Engineer: The target is a helix-turn-helix protein from Betaproteobacteria: MLKKNIAVTVIPEAKQALEALGERLRASRIGQNLTIAQMAEKMLCAINTYRDLEAGKPTASLGNFANALWLLGQLETLKEVAPVSATLAAGRRAKRVRSGNITLSSTDLDF

The starting antibody Fv, with each chain numbered sequentially, is: VH: EVQLQESGPSLVKPSQTLSLTCSVTGDSITNWIWSWIRKFPGNKLEYMGYIDDEARTYYHPSLKSRISITRDTSKNQYYLQLNSVTTEDTATYYCARLSDGYWGQGTSVTVSS VL: DIVLTQSPATLSVTPGDSVSLSCRASQSVNFLLHWYQQKSHESPRLLIKYAKILQSGIPSRFSGSGSGTDFTLSINSVETEDFGMYFCQQNYNLPYTFGGGTKLEIK

Co-folded model of the target and the binder:
Amino acid sequence: MLKKNIAVTVIPEAKQALEALGERLRASRIGQNLTIAQMAEKMLCAINTYRDLEAGKPTASLGNFANALWLLGQLETLKEVAPVSATLAAGRRAKRVRSGNITLSSTDLDF
Amino acid sequence: EVQLQESGPSLVKPSQTLSLTCSVTGDSITNWIWSWIRKFPGNKLEYMGYIDDEARTYYHPSLKSRISITRDTSKNQYYLQLNSVTTEDTATYYCARLSDGYWGQGTSVTVSS
Amino acid sequence: DIVLTQSPATLSVTPGDSVSLSCRASQSVNFLLHWYQQKSHESPRLLIKYAKILQSGIPSRFSGSGSGTDFTLSINSVETEDFGMYFCQQNYNLPYTFGGGTKLEIK
Repeated sequence: MLKKNIAVTVIPEAKQALEALGERLRASRIGQNLTIAQMAEKMLCAINTYRDLEAGKPTASLGNFANALWLLGQLETLKEVAPVSATLAAGRRAKRVRSGNITLSSTDLDF
Repeated sequence: EVQLQESGPSLVKPSQTLSLTCSVTGDSITNWIWSWIRKFPGNKLEYMGYIDDEARTYYHPSLKSRISITRDTSKNQYYLQLNSVTTEDTATYYCARLSDGYWGQGTSVTVSS
Repeated sequence: DIVLTQSPATLSVTPGDSVSLSCRASQSVNFLLHWYQQKSHESPRLLIKYAKILQSGIPSRFSGSGSGTDFTLSINSVETEDFGMYFCQQNYNLPYTFGGGTKLEIK
């Protein structure tokens, strides 16, 4: 119960990014005319659990953040975080496609 | 473990005010939304309203002229007041932290002369 | 208000039967539909949230399905302890609403 003294150590740039992310979540909620209380009810969680997401707290649950995005219709934006390099994926596919007479199967792209 | 318990009168005369108390143990009432729900004869459930951690309230539109939900954080209690009751307000009244499914045992209230 | 219509009103079964209880919403509630059990003289018990997520401590014979307007609670191999009332509840829009309930009784 002394957790706040051992709260996650976050470099300043990451802390700033998390706070900005929380502010975007807040903007999305407000844009849909939802109060914090209504969001917590939809999320089936305590009110402060949701507030911590909007504050960008480093200790906030990733799962709760994903649920909040889902409720706000923005879960697809999470897919754009940490993108796979287009060059790496294209390199494997492009070599096979460029030969013209391609025998690719869907499983050829699993490695 | 979170527990909720309703208390108040079991009989109220028409035109009077129904007042109920929800006593909460095992958690503070300042971090959650706290609801009142009633079940009529015949098992119809009606969501009556809530109070949040900043004492803001929501009331069902059909009740908004007669209902008041308040709290006392020092006693860890929240309250229902329903004015000008009629026999149609006869029901079992529940307090609930609906978000995660904690309900009181319910208190039966009859409105009769 | 979003009306939740449950059917059947009463379901009589023999232990070991598998059953399905229906809840239909008057408009889409997405996945914000939850299932409760209430036995005589007990508090309501949350079984399933978000249409299909089984709550901790609830037997795996219970499951939920559906989205939008049509939802189903399924009990695989009913046990005698399962009899009681079952109701659905939506928290998609205020006022939150409940279904009229299905009474599950042992034949």

Where is the site?

Analyst: It covers target Ala37 to Arg51, spanning helices and a loop, plus Trp70 and Leu71. Nothing here is measured in a lab: all structures are computed, and each effect is judged from the predicted interface. Each candidate is compared with the parent, the best design so far.

Engineer: What do heavy p.Asn31Arg and p.Trp32Gly do?

Analyst: The candidate ranks far worse and has no reliable pose. In the parent, heavy Asn31 hydrogen-bonds to target Ile47 and Asn48, while heavy Trp32 rests against target Cys45 and Ala46. Disturbing either could be responsible.

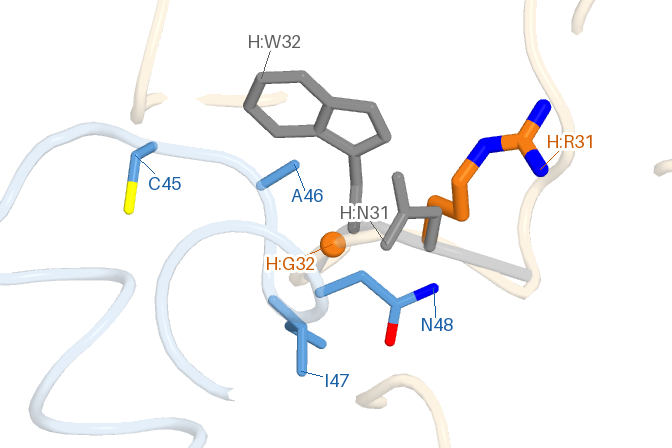
Heavy p.Asn31Arg and p.Trp32Gly overlaid on the parent's pose near target Cys45 to Asn48, with old side chains gray, new ones orange and target residues blue. These views use one predicted model apiece and draw its polar contacts as dashes; only those that persist from model to model count as bonds in the text.

Engineer: And light p.Asn30Arg with p.Phe31Leu?

Analyst: The modelled interface improves, making this the parent. Light Asn30 has no stable contact, whereas arginine lies against target Trp70 and hydrogen-bonds to the backbone of Trp70 and Leu71, probably thanks to its reach. Light Leu31 keeps the Trp70 contact, though light Tyr50 loses its own.

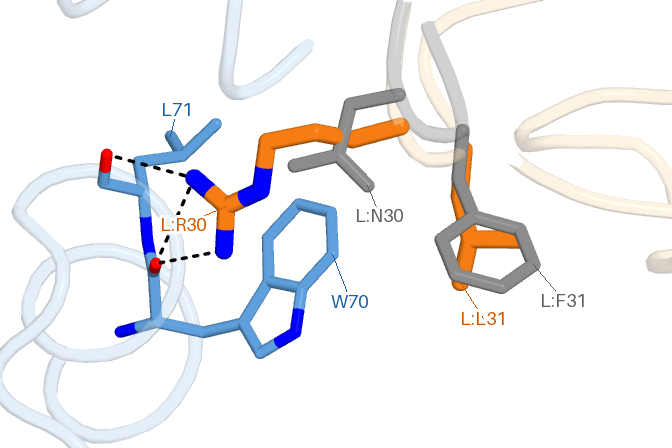
Light p.Asn30Arg and p.Phe31Leu beside target Trp70 and Leu71.

Engineer: How about heavy p.Ser99Glu with light p.Arg30Ser?

Analyst: They are predicted to impair binding severely, and no dependable pose emerges. Heavy Ser99 hydrogen-bonds to target Glu41, which a glutamate might repel. Serine at light 30 also seems too short to replace arginine's bonds.

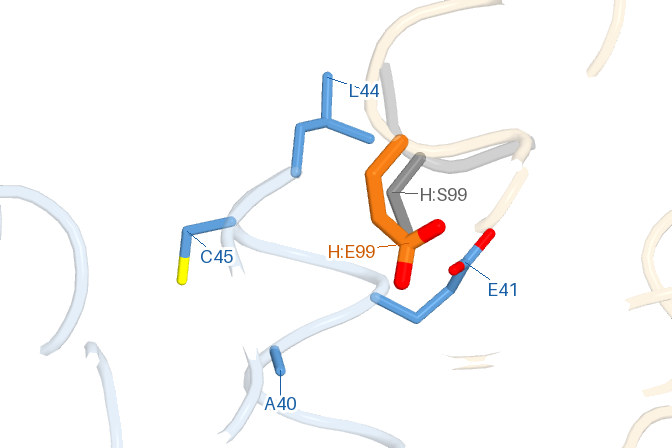
Heavy p.Ser99Glu near target Glu41 and Leu44.

Engineer: What about light p.Leu31Phe and p.Leu32Lys?

Analyst: The modelled interface deteriorates sharply, leaving the pose uncertain. Phenylalanine restores a starting residue beside target Trp70, so I suspect the lysine. It puts positive charge where light Leu32 nestles against target Lys42, Trp70 and Leu71.

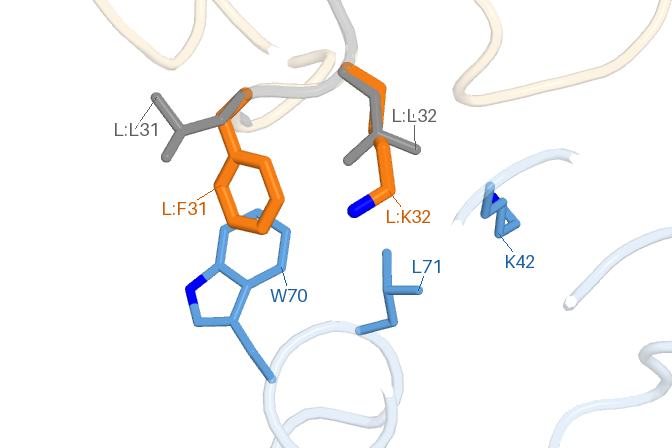
Light p.Leu31Phe and p.Leu32Lys overlaid on the parent's pose near target Lys42, Trp70 and Leu71.

Engineer: How do heavy p.Ile33Thr and light p.Tyr96Leu fare?

Analyst: This candidate ranks worse. Heavy Ile33 packs against target Ala37, Glu41 and Ile47, but the smaller, more polar threonine only grazes Ala37 and Ile47. Light Leu96 still meets target Glu41, although without a ring. Either change may loosen the packing.

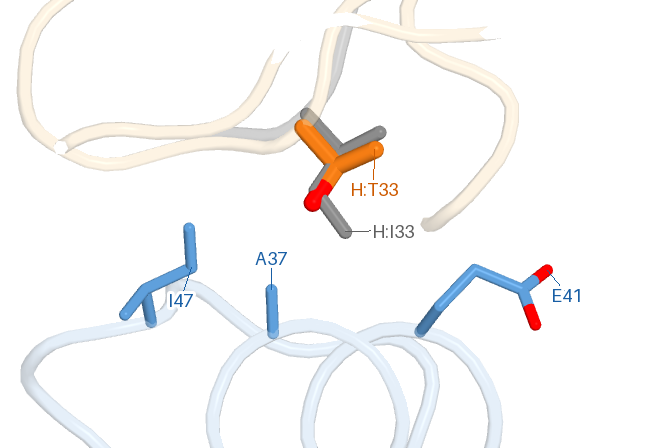
Heavy p.Ile33Thr beside target Ala37, Glu41 and Ile47.

Engineer: And heavy p.Asp52Glu with p.Asp53Thr?

Analyst: The ranking is about level, so the parent stays. Heavy 52 shifts its faint contact from target Ala37 to Ile47. Heavy 53 still packs against target Ile47 and trades its salt bridge with target Arg51 for a hydrogen bond, which apparently suffices.

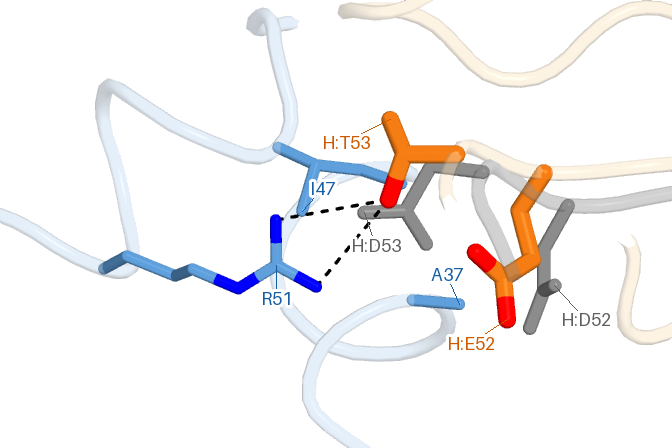
Heavy p.Asp52Glu and p.Asp53Thr near target Ala37, Ile47 and Arg51.

Engineer: What happens with heavy p.Asn31His and light p.Tyr50Phe?

Analyst: Predicted binding hardly changes, and neither is kept. Histidine retains hydrogen bonds to target Ile47 and Asn48, with less Asn48 contact. Lacking a hydroxyl, light Phe50 loses the bonds to the backbone of target Lys42 and Met43. It packs against both, as well as Leu44, which may compensate.

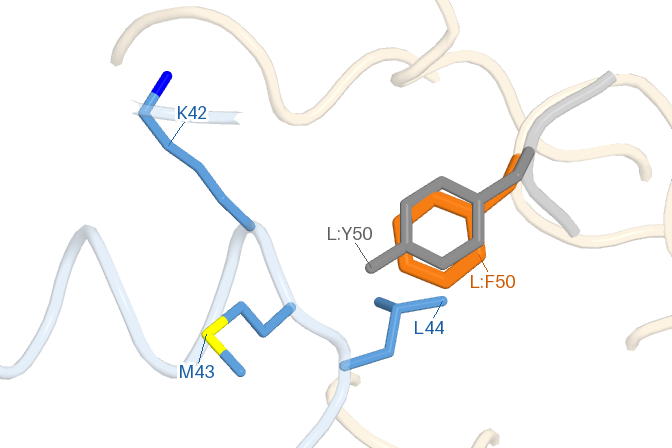
Light p.Tyr50Phe beside target Lys42, Met43 and Leu44.

Engineer: And light p.Lys49Asn with p.Tyr96Asn?

Analyst: They are expected to hurt badly, and the candidate has no trustworthy pose. In the parent, light Lys49, a framework residue, leans on target Leu44, and light Tyr96 on target Glu41. Short, polar asparagines plausibly offer too little packing surface.

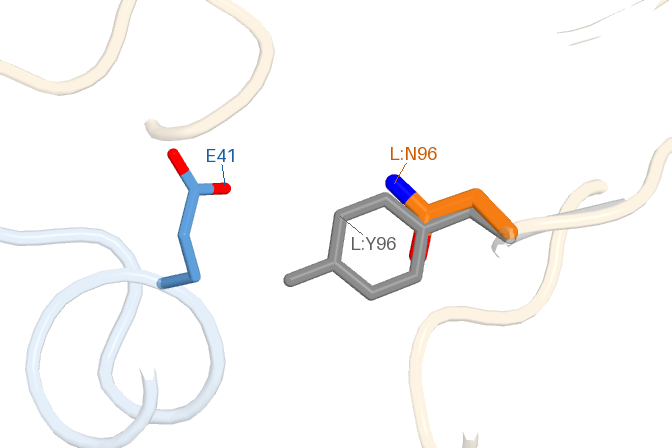
Light p.Tyr96Asn overlaid on the parent's pose near target Glu41.

Engineer: What of heavy p.Asp53Gly and light p.Tyr96Asp?

Analyst: Together they are expected to reduce affinity. Glycine gives up the salt bridge with target Arg51 and scarcely reaches Ile47. Light Asp96 replaces ring packing with a negative charge near the likewise negative target Glu41, and heavy Ser99 loses its bond to that residue.

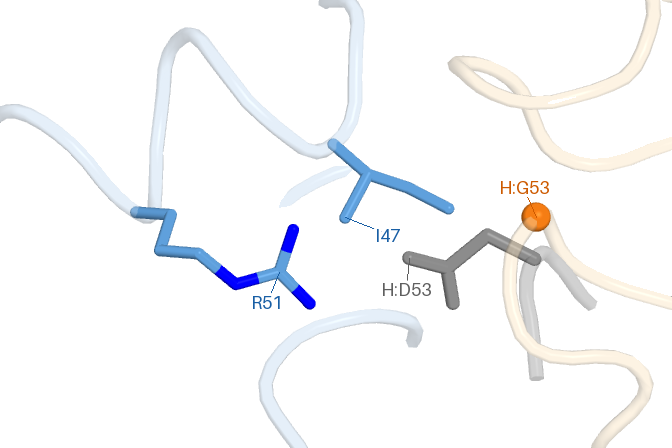
Heavy p.Asp53Gly near target Ile47 and Arg51.

Engineer: How about heavy p.Ile33Leu and p.Ser99Ala?

Analyst: This candidate ranks better and becomes the parent. Leucine keeps target Ala37 and Glu41 but leaves Ile47. Alanine stays against target Leu44 without serine's bond to Glu41, while heavy Tyr50 gains a hydrogen bond to target Gln38. The fit may be subtly better, but neither substitution can be credited alone.

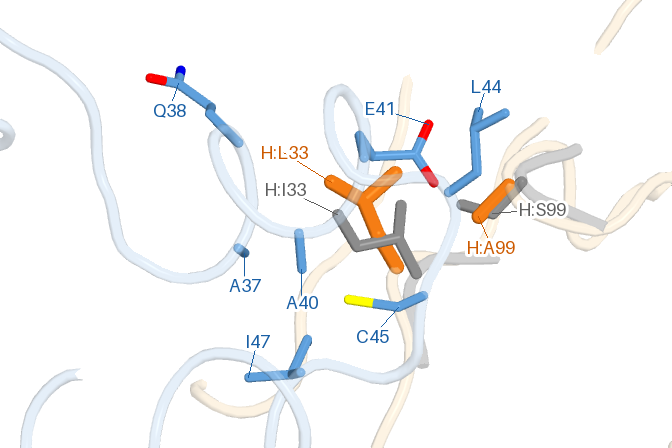
Heavy p.Ile33Leu and p.Ser99Ala near target Ala37, Gln38, Glu41 and Leu44.

Engineer: And heavy p.Asn31Asp with p.Ala99Ser?

Analyst: The modelled interface deteriorates, even though serine regains its bond to target Glu41. Aspartate still bonds to target Ile47 and Asn48, but the backbone-to-backbone link with Ile47 goes. Heavy Tyr50 loses target Gln38, heavy Asp52 loses target Ala37, and heavy Arg56 nears the like-charged target Arg51. These shifts may outweigh the regained bond.

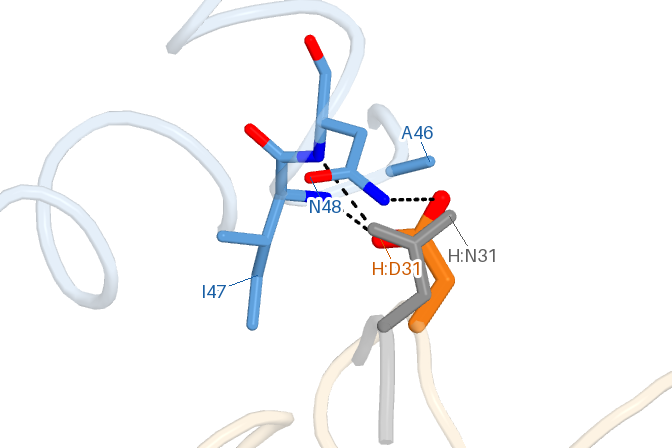
Heavy p.Asn31Asp beside target Ala46, Ile47 and Asn48.

Engineer: What do heavy p.Trp32Tyr and light p.Leu32Ile do?

Analyst: A large drop in affinity is predicted, which the contacts do not explain. Tyrosine still lies against target Cys45 and Ala46, and isoleucine touches target Trp70 as well as leucine's partner, Leu71.

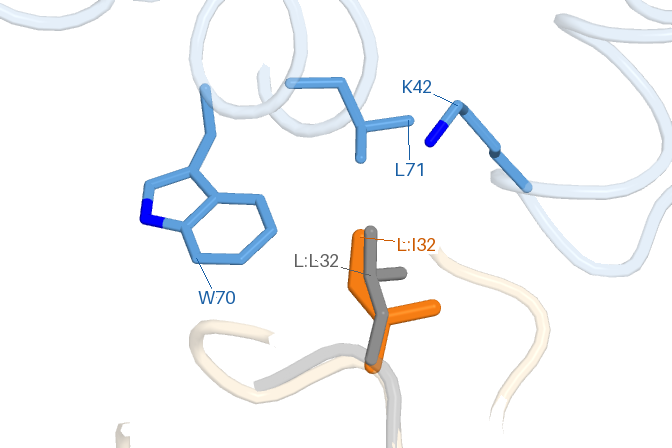
Light p.Leu32Ile near target Lys42, Trp70 and Leu71.

Engineer: And light p.His34Phe with p.Leu94Met?

Analyst: The candidate ranks about the same and is set aside. One ring replaces another against target Leu44, while methionine loses leucine's contact with target Gln38, suggesting that contact is dispensable. Light Asn91 exchanges a hydrogen bond with target Glu41 for one with Lys42.

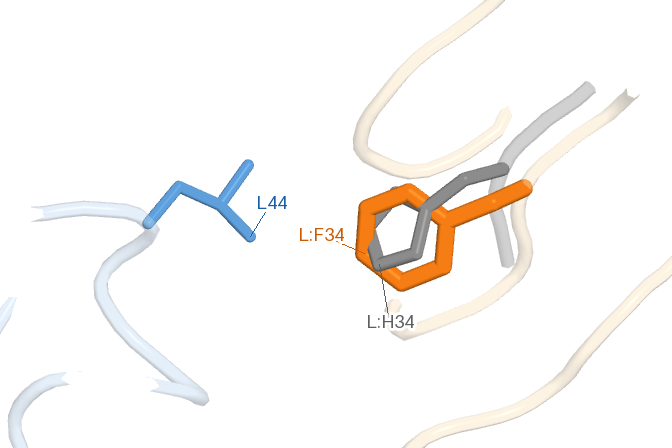
Light p.His34Phe beside target Leu44.

Engineer: How do heavy p.Asp53His and light p.Tyr92Arg compare?

Analyst: The modelled interface holds steady, so the parent remains. Like threonine, histidine keeps target Ile47 and hydrogen-bonds to Arg51 in place of the salt bridge. Light 92 bonds to target Lys42 through its own backbone, which arginine preserves, and light Asn91 adds a similar bond.

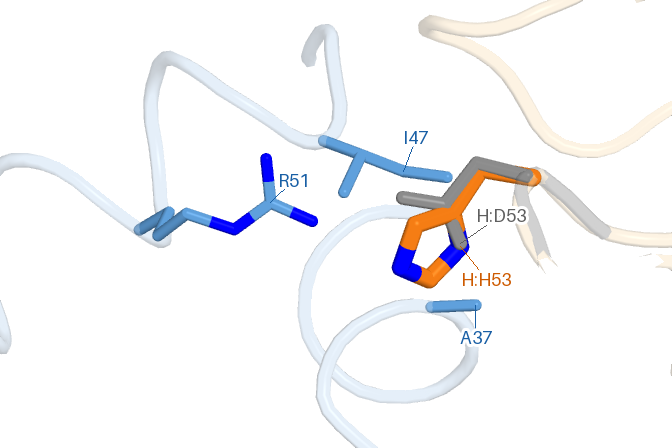
Heavy p.Asp53His near target Ile47 and Arg51.

Engineer: What about heavy p.Leu33Trp and light p.Tyr92Trp?

Analyst: They rank far worse. Heavy Trp33 keeps target Glu41 but swaps Ala37 for Ile47, and heavy Tyr50 moves from target Gln38 to Glu41. Light Trp92 retains the backbone bond to target Lys42. Excess bulk may distort the fit, though the contacts alone do not explain so large a loss.

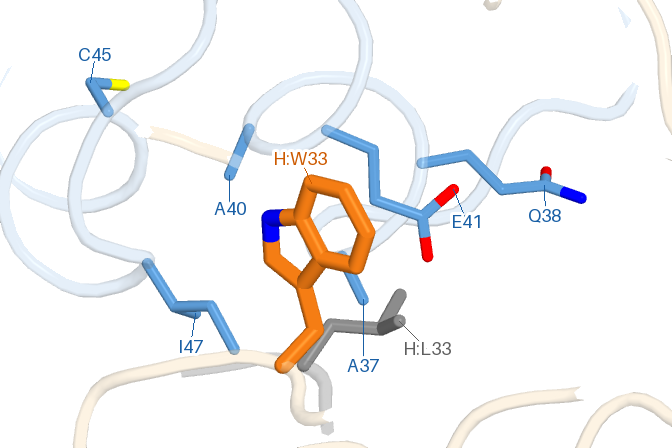
Heavy p.Leu33Trp near target Ala37, Gln38, Glu41 and Ile47.

Engineer: And heavy p.Trp32Tyr with p.Leu33Ile?

Analyst: This pair is predicted to impair binding. Tyrosine still meets target Cys45 and Ala46, and isoleucine target Ala37 and Glu41, so the contacts offer no reason. Both candidates with heavy Tyr32 fall behind, hinting that the larger tryptophan fits better.

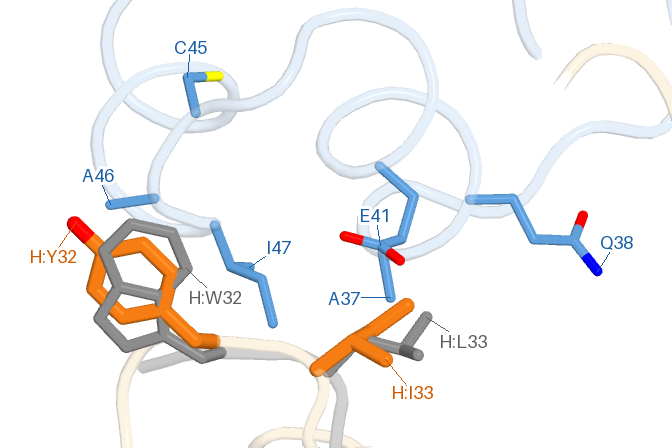
Heavy p.Trp32Tyr and p.Leu33Ile near target Ala37, Glu41, Cys45 and Ala46.

Engineer: What do light p.Tyr92Glu and p.Tyr96Phe do?

Analyst: They are expected to enhance affinity, and both are kept. Glutamate adds a salt bridge to the backbone bond with target Lys42. Phenylalanine packs against target Glu41, which the parent's tyrosine only brushes. Light Arg30 gains packing on target Leu71 but approaches the like-charged Lys42, a repulsion the new glutamate may soften.

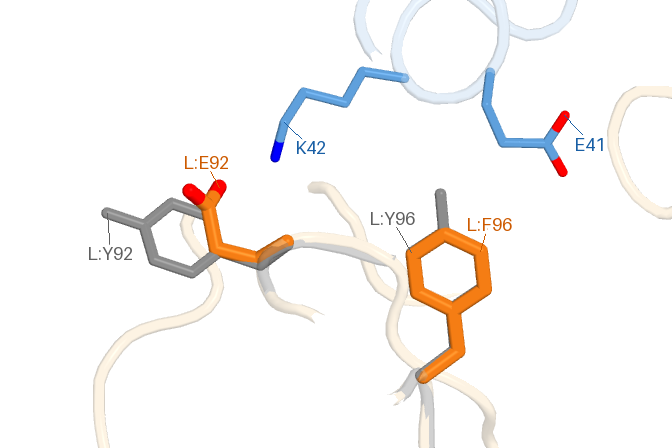
Light p.Tyr92Glu and p.Tyr96Phe near target Glu41 and Lys42, with the old binder overlaid on the new pose.

Engineer: Which design is best overall?

Analyst: That last candidate, which ranks far better than the start and has a confidently predicted interface. It carries heavy p.Ile33Leu and p.Ser99Ala, and light p.Asn30Arg, p.Phe31Leu, p.Tyr92Glu and p.Tyr96Phe.

Its sequence is: VH: EVQLQESGPSLVKPSQTLSLTCSVTGDSITNWLWSWIRKFPGNKLEYMGYIDDEARTYYHPSLKSRISITRDTSKNQYYLQLNSVTTEDTATYYCARLADGYWGQGTSVTVSS VL: DIVLTQSPATLSVTPGDSVSLSCRASQSVRLLLHWYQQKSHESPRLLIKYAKILQSGIPSRFSGSGSGTDFTLSINSVETEDFGMYFCQQNENLPFTFGGGTKLEIK

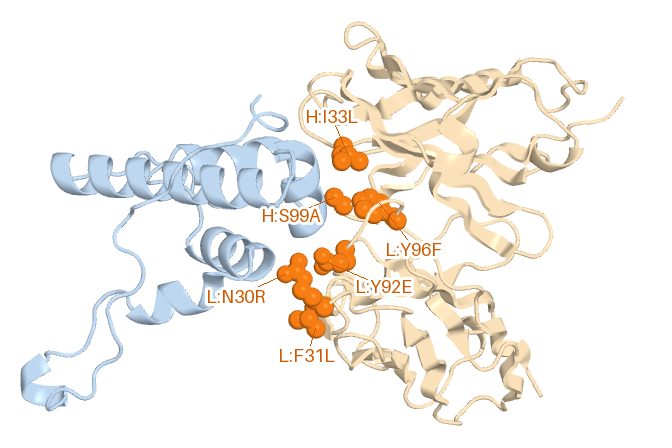
The whole final complex, with the target pale blue, the binder pale orange and side chains that differ from the start as orange spheres.

Engineer: So what does this target want from a binder?

Analyst: Substitutions come in pairs here, so single preferences are inferred. Around target Glu41 and Leu44, the predictions favor nonpolar packing: leucine at heavy 33, alanine at heavy 99 and phenylalanine at light 96, with light Lys49 and rings at light 34 and 50 against Leu44. Target Lys42 suits an acid at light 92. Target Trp70 and Leu71 suit arginine at light 30 and leucines at light 31 and 32.

Along target Cys45 to Arg51, the predictions favor tryptophan at heavy 32, asparagine or histidine at heavy 31, and a side chain at heavy 53 that packs and hydrogen-bonds, with heavy Glu54 supplying a salt bridge. They argue against acids at heavy 99 or light 96, lysine or isoleucine at light 32, threonine or tryptophan at heavy 33, and smaller replacements for heavy Trp32.